Editing a minibinder against a Fulvivirga helix-turn-helix protein

The binder covers a mostly helical surface on a helix-turn-helix type 11 domain-containing protein from Fulvivirga, where hydrophobic side chains form a patch with charged residues along its edge.

Target sequence: MKFEQYLKNIERLDQLIRLKNTGCPDSLASRLHLSRSTLYRYLDLMKSMGAPITYDLFRESFIYEYPVNFAMGFHEVYCPEEHPFCLEANTF

Starting binder, 79 residues: MSERERIIEILTEIFAMVMEAKENGGSPEELIELYKIVKELRKETAKRNDPYLKFMIEVLMKVIKQVIKEYEEREEENQ

Predicted structure:
Amino acid sequence: MKFEQYLKNIERLDQLIRLKNTGCPDSLASRLHLSRSTLYRYLDLMKSMGAPITYDLFRESFIYEYPVNFAMGFHEVYCPEEHPFCLEANTF
Amino acid sequence: MSERERIIEILTEIFAMVMEAKENGGSPEELIELYKIVKELRKETAKRNDPYLKFMIEVLMKVIKQVIKEYEEREEENQ
Repeated sequence: MKFEQYLKNIERLDQLIRLKNTGCPDSLASRLHLSRSTLYRYLDLMKSMGAPITYDLFRESFIYEYPVNFAMGFHEVYCPEEHPFCLEANTF
Repeated sequence: MSERERIIEILTEIFAMVMEAKENGGSPEELIELYKIVKELRKETAKRNDPYLKFMIEVLMKVIKQVIKEYEEREEENQ
């Protein structure tokens, strides 16, 4: 497996988890053409990088427990002002 | 070839070596050496503002640790 494909699989998992649309573990593994064990290796790697992944039984989906920002990895959002009033993130 | 492109090629080659070692039962000593090389590349890239390169490095470091852990678990089972 090429490194680019490995990174692409992580990005696909992030997208599906963010949308709460993975399906159960067996369905997700089949959709991605992975074994169940390989799928859990990806999820464990993402957790080790800070992704708060859990499984929602009612949705039948892996989900993030709280919002995270993922764009080619996890990025720290720098805000020089006090955080409660840092509304200038999108100022003109 | 730019320095950035050289680093990406090195990371890609290391990933291929790690995957080959995983399939063929390579030695943990080789994997530990590869991990050290990636840590040095991480130091060099810390001065760059290149989020994607940092992402590639972090993923590769985690993959190498995963493979080392799997090797150690196989050794414990065989003892």

At the start, binder helix 3 supplies most of the interface. Its F55, M56, V59, K62 and V63 cover a patch that includes target Y6, L7, I10, L45 and M49, while its Q66 and E70 reach target R41. From helix 1, binder F15 rests against the target's N-terminal residues.

All structures here are computed, and the effect of each edit is inferred from a model's assessment of the interface, with nothing measured. Each candidate is built on and compared with the reference, meaning the best design so far. Edits always refer to binder residues.

1. With V63->T in helix 3, predicted binding is greatly improved. Valine packs against target Y6 and L45, whereas threonine gives up L45 but both touches Y6 and hydrogen bonds to it. The two side chains have nearly the same shape, so the likely advantage is a hydroxyl that pairs with the tyrosine without adding bulk. Other contacts adjust too: binder P51 meets target F92, and binder F55 trades target M72 for I10. This candidate becomes the reference.

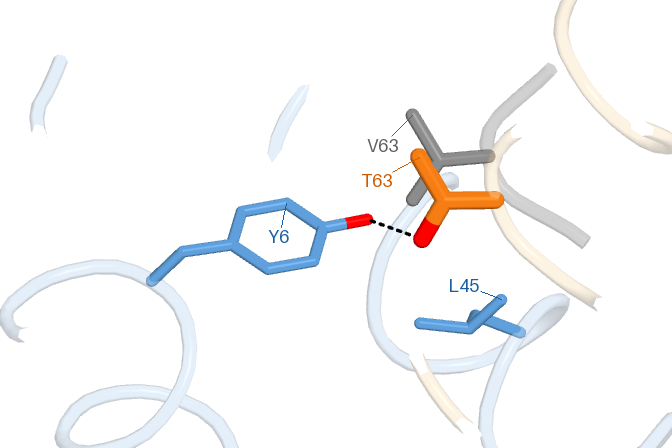
V63->T beside target Y6 and L45, with the old side chain in gray, the new one in orange and target residues in blue. Each close-up shows one of several predicted models, with close polar atoms joined by dashes; the text follows the consensus of the predictions, so the two can differ.

2. The pair K43->R and K62->V is predicted to be deleterious. Position 43, in helix 2, has no lasting target contact with either residue. In helix 3, K62 lies along target L45, S48 and M49 and hydrogen bonds to the S48 backbone, while valine keeps only L45 and M49. Its shorter reach is a plausible cause, though the edits are not separated.

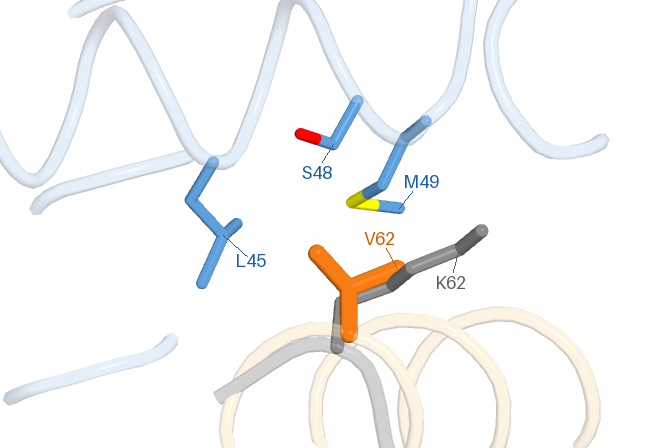
K62->V with target L45, S48 and M49.

3. Combining F15->L and V59->L sharply reduces predicted binding. In the reference, binder F15 covers target K2, F3 and Y6, and binder V59 sits among target Y6, L7, I10 and M49. The model cannot place this candidate reliably, so its new contacts are unknown. Losing the ring at 15 or crowding the site at 59 could be responsible.

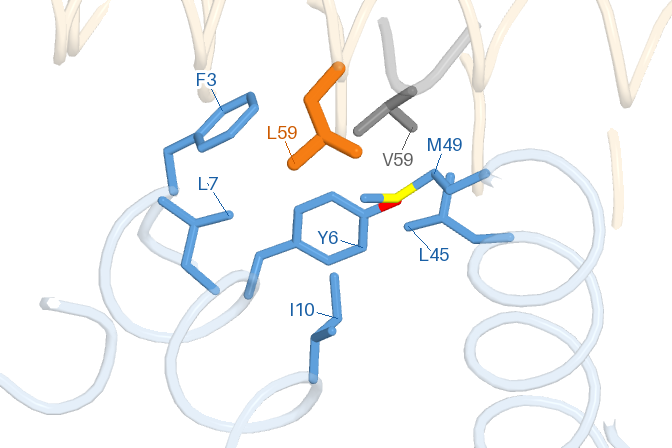
V59->L among target F3, Y6, L7, I10, L45 and M49.

4. Predicted binding is reduced by P51->A with F55->L, both in helix 3. Position 51 swaps target F92 for H75. F55 spans target L7, I10, E11, M49 and F70, but leucine reaches only M72. The binder also shifts, and its M56 loses target L7. This suggests that the broad hydrophobic site suits an aromatic ring, although the proline edit may contribute.

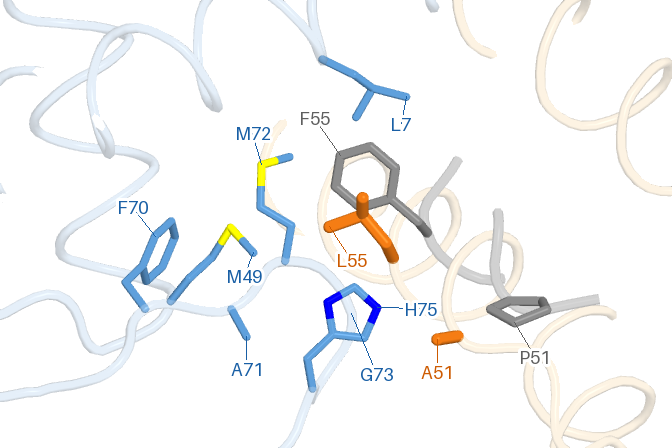
F55->L and P51->A near target L7, M49, F70, M72 and H75.

5. N49->R, in a binder loop, is predicted to be neutral. Asparagine only grazes target F92 and arginine finds no stable partner, so little changes at the interface.

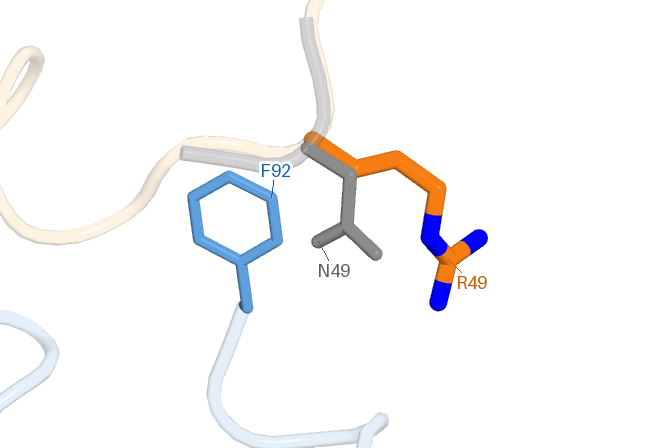
N49->R with target F92.

6. Together, P51->L, Q66->R and E70->A are predicted to be strongly deleterious. Position 51 moves from target F92 to M72. Binder Q66 hydrogen bonds to the backbone of target R41, whereas arginine merely brushes R41, D44, L45 and S48. Alanine at 70 removes the salt bridge to R41, and binder T63 no longer packs on target Y6. Losing both polar links while bringing a positive charge near R41 may loosen this end of helix 3.

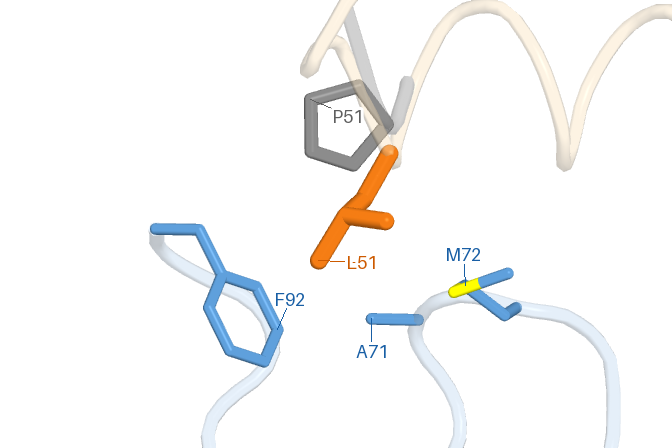
P51->L near target A71, M72 and F92.

7. For F15->M, K54->R and M56->Q, predicted binding is greatly reduced. The original residues contact target K2, F3 and Y6 (from 15), M72 (from 54), and F3 and L7 (from 56). No dependable binding pose emerges. A polar glutamine may be a poor match for that hydrophobic pair, and the ring at 15 is again gone, but neither explanation is tested alone.

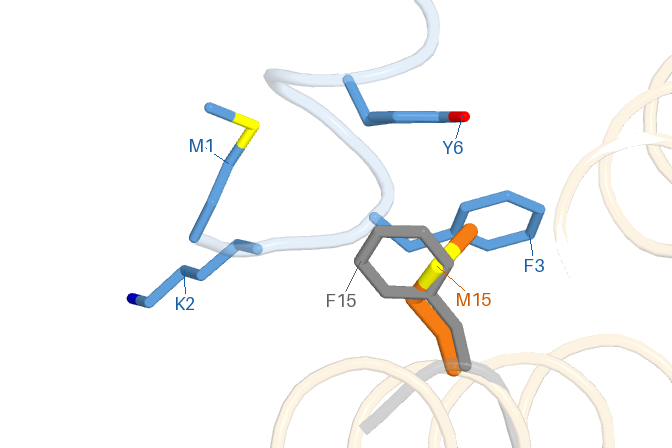
F15->M laid onto the reference pose, with target M1, K2, F3 and Y6.

8. N49->M leaves predicted binding essentially unchanged. The faint contact with target F92 disappears, as does the one between binder P51 and F92. Neither seems to contribute much.

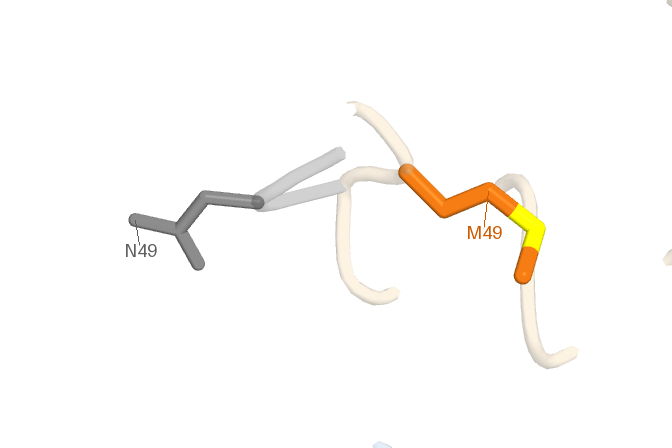
N49->M, with the old binder laid onto the new pose and no target residue close enough to draw.

9. I57->S in helix 3 is predicted to be deleterious. Neither side chain holds a target contact, and the separation of binder P51 from target F92 also occurs in the neutral candidate 8, so the contacts do not explain this. Isoleucine may instead support the binder's own fold.

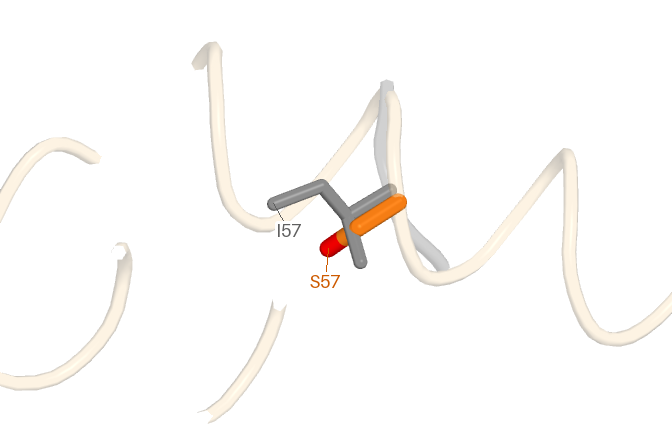
I57->S, with no target residue close enough to draw.

10. With N49->R, L60->K and K62->R, predicted binding is much reduced. Binder N49 and L60 have only glancing contacts, with target F92 and F3 respectively, while binder K62 lies across target L45, S48 and M49. The candidate's placement is too uncertain to give new contacts. Since N49->R is neutral alone, suspicion falls on a charge replacing the possibly buried L60, or on the arginine at 62.

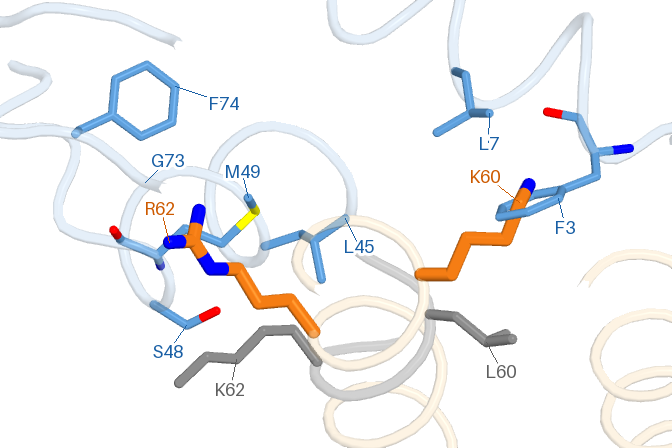
K62->R and L60->K laid onto the reference pose, near target F3, L7, L45, S48 and M49.

11. I37->Q with K62->F is predicted to be beneficial. Position 37, in helix 2, stays clear of the target. Phenylalanine at 62 packs on target S48 and M49, giving up L45 and the backbone hydrogen bond. The binder shifts, bringing its K22 against target R41 and taking its F55 off target M49. A flat ring may cover the methionine better than a flexible, charged lysine, though an indirect effect of Q37 remains possible. Both edits enter the reference.

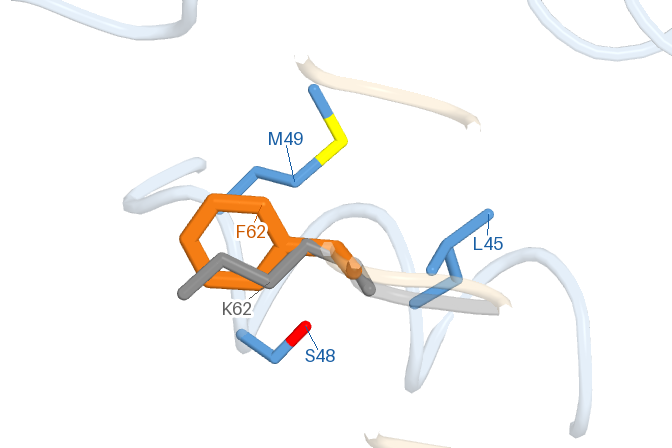
K62->F with target L45, S48 and M49.

12. The set L11->F, E58->A and V59->Y greatly reduces predicted binding. Binder L11 and E58 only skim target F3 and M49 respectively, whereas binder V59 is surrounded by target Y6, L7, I10 and M49. The model finds no convincing arrangement. As in candidate 3, position 59 is enlarged, which hints at a tight site, but both cases include other edits.

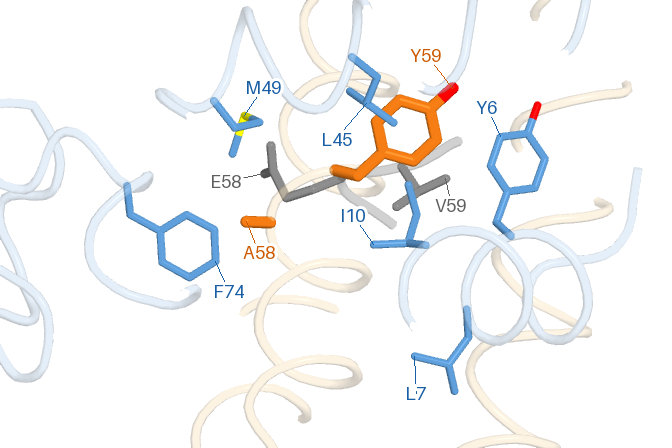
V59->Y and E58->A near target Y6, L7, I10, L45, M49 and F74.

13. Predicted binding is about unchanged with F55->Y, E58->Q and E70->R. Tyrosine keeps the ring's contacts with target L7 and E11 and adds a hydrogen bond to the L7 backbone. Glutamine at 58 settles more firmly on target M49. Arginine at 70 turns the salt bridge with target R41 into a meeting of like charges. Gains and losses may cancel, or the salt bridge may count for little.

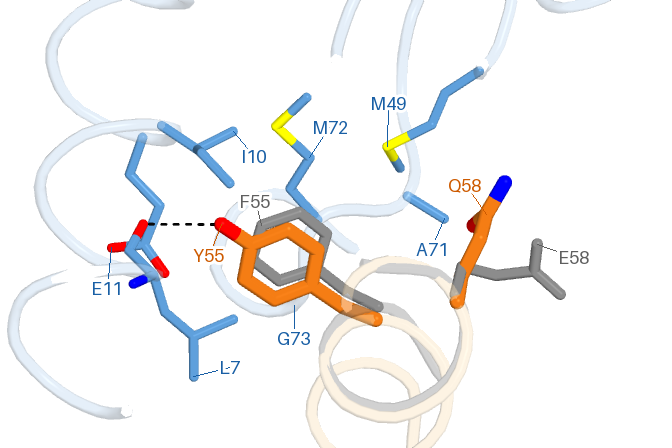
F55->Y and E58->Q near target L7, I10, E11, M49 and M72.

14. Y52->G with E70->R is predicted to be deleterious. Binder Y52 hydrogen bonds to target E11, while glycine contacts nothing. Position 70 again puts a positive charge by target R41, and the binder shifts. Glycine may weaken the start of helix 3, or the charge reversal may now lack compensation.

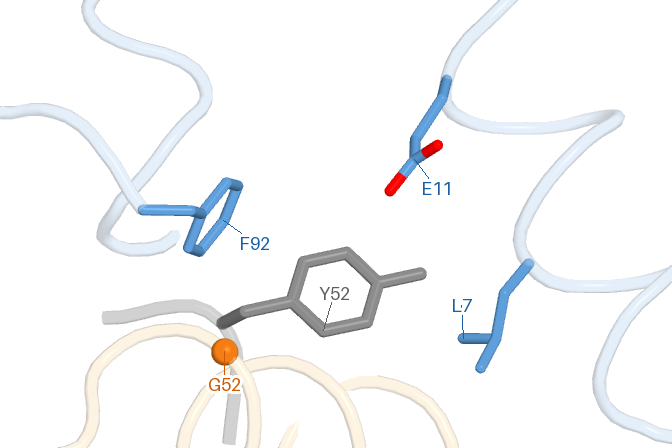
Y52->G near target L7, E11 and F92.

15. With T12->K, K22->R and F55->W, predicted binding is improved. In helix 1, T12 hardly reaches target F3, but lysine packs on F3 and E4 and forms a salt bridge with E4. Position 22 stays against target R41, still with a like charge. In helix 3, tryptophan exchanges target L7 and E11 for I10, M49, F70 and F74, a more uniformly hydrophobic setting for a large ring. The new charge pair and the indole are both plausible contributors, and all three edits join the reference.

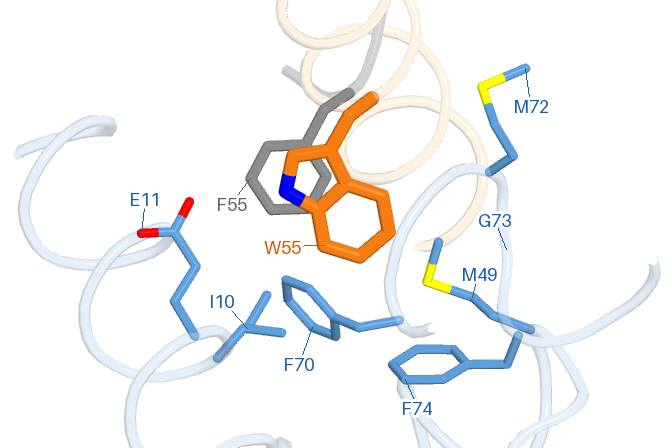
F55->W near target I10, E11, M49, F70, M72 and F74.

16. L11->Y, K12->R and F62->M together are predicted to be highly deleterious. In the reference, binder L11 and K12 both touch target F3, K12 pairs with target E4, and binder F62 covers target S48 and M49. No trustworthy pose is available for comparison. Arginine preserves the charge, so crowding at 11 or loss of the ring at 62 may matter more, but the cause is unresolved.

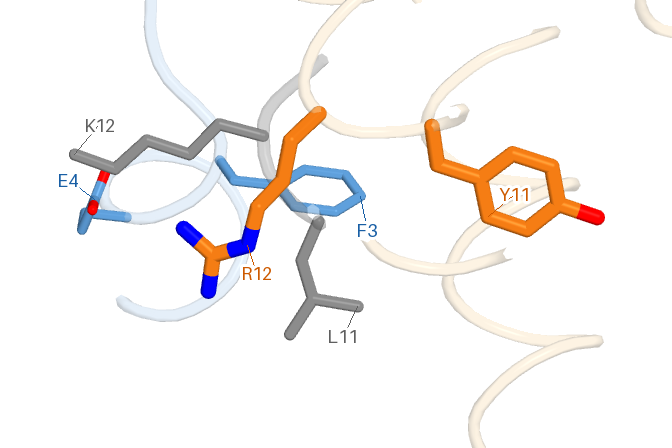
K12->R and L11->Y with target F3 and E4.

17. L11->I plus E70->L reduces predicted binding. Isoleucine still touches target F3, while leucine at 70 loses the salt bridge to target R41 and makes no replacement contact. Binder Q66 now packs on R41. The lost charge pair may contribute, but candidate 13 tolerates its absence, so the different branching at 11 could matter too.

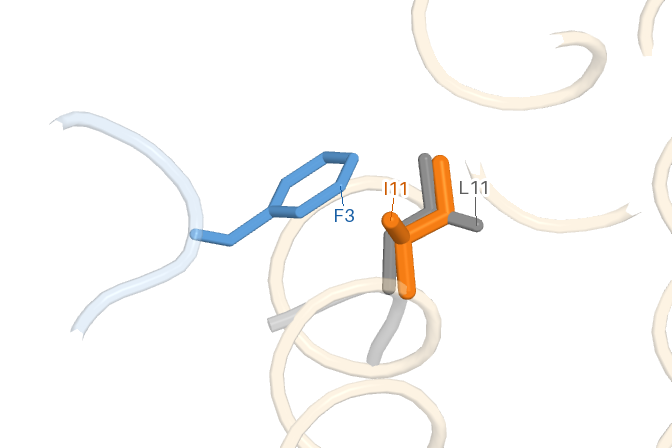
L11->I with target F3.

18. Y52->K is predicted to be neutral. Tyrosine hydrogen bonds to target E11 and packs on target F85, whereas lysine rests on target M72. The tyrosine's particular contacts therefore appear replaceable, and the reference stays as it is.

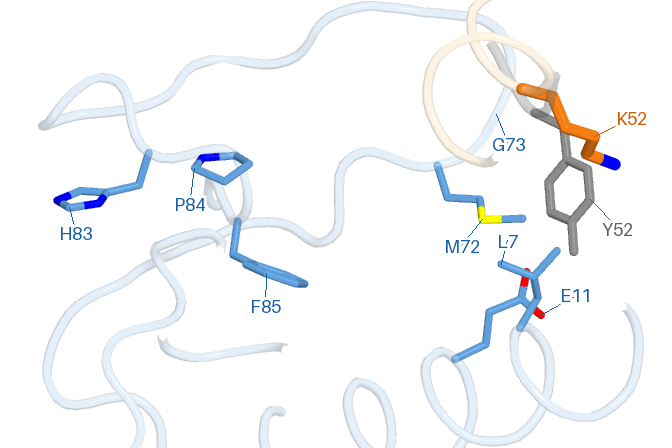
Y52->K near target L7, E11, M72, H83 and F85.

The best design overall is candidate 15, which carries T12->K, K22->R, I37->Q, F55->W, K62->F and V63->T. Its interface is modelled with confidence, and its predicted binding is greatly improved over the start.

Final binder: MSERERIIEILKEIFAMVMEARENGGSPEELIELYKQVKELRKETAKRNDPYLKWMIEVLMFTIKQVIKEYEEREEENQ

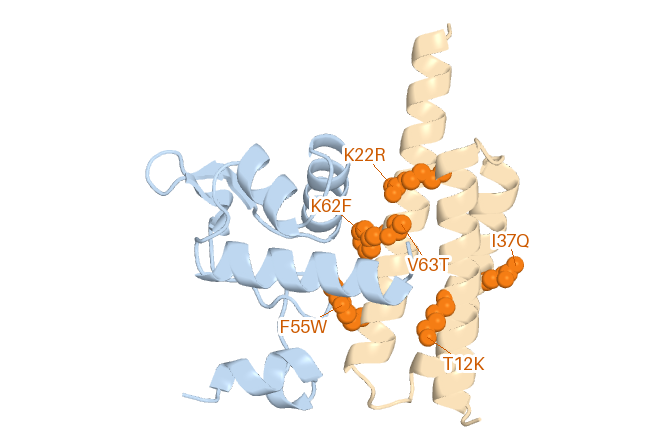
The final complex, with the target in pale blue, the binder in pale orange and side chains that differ from the start as orange spheres.

For this target, the predictions favor a hydrophobic face on binder helix 3 with a well-placed hydroxyl. The clearest evidence is for threonine at 63, hydrogen bonding to target Y6. Evidence from combined edits supports a large aromatic at 55 against target I10, M49, F70 and F74, a compact valine at 59, and phenylalanine at 62 over target S48 and M49. Binder L11, F15 and M56 supply hydrophobic cover around target F3.

At the edges, the favored design has lysine at 12 pairing with target E4, and Q66 and E70 facing target R41, although that last salt bridge is not always needed. Binder positions 49 and 52 tolerate some change.

The predictions argue against serine at 57, even though it lies off the interface. Less certainly, they disfavor enlarging 59, placing aromatics at 11, removing the rings at 15, 55 or 62, putting glycine at 52, and making 56 or 60 polar.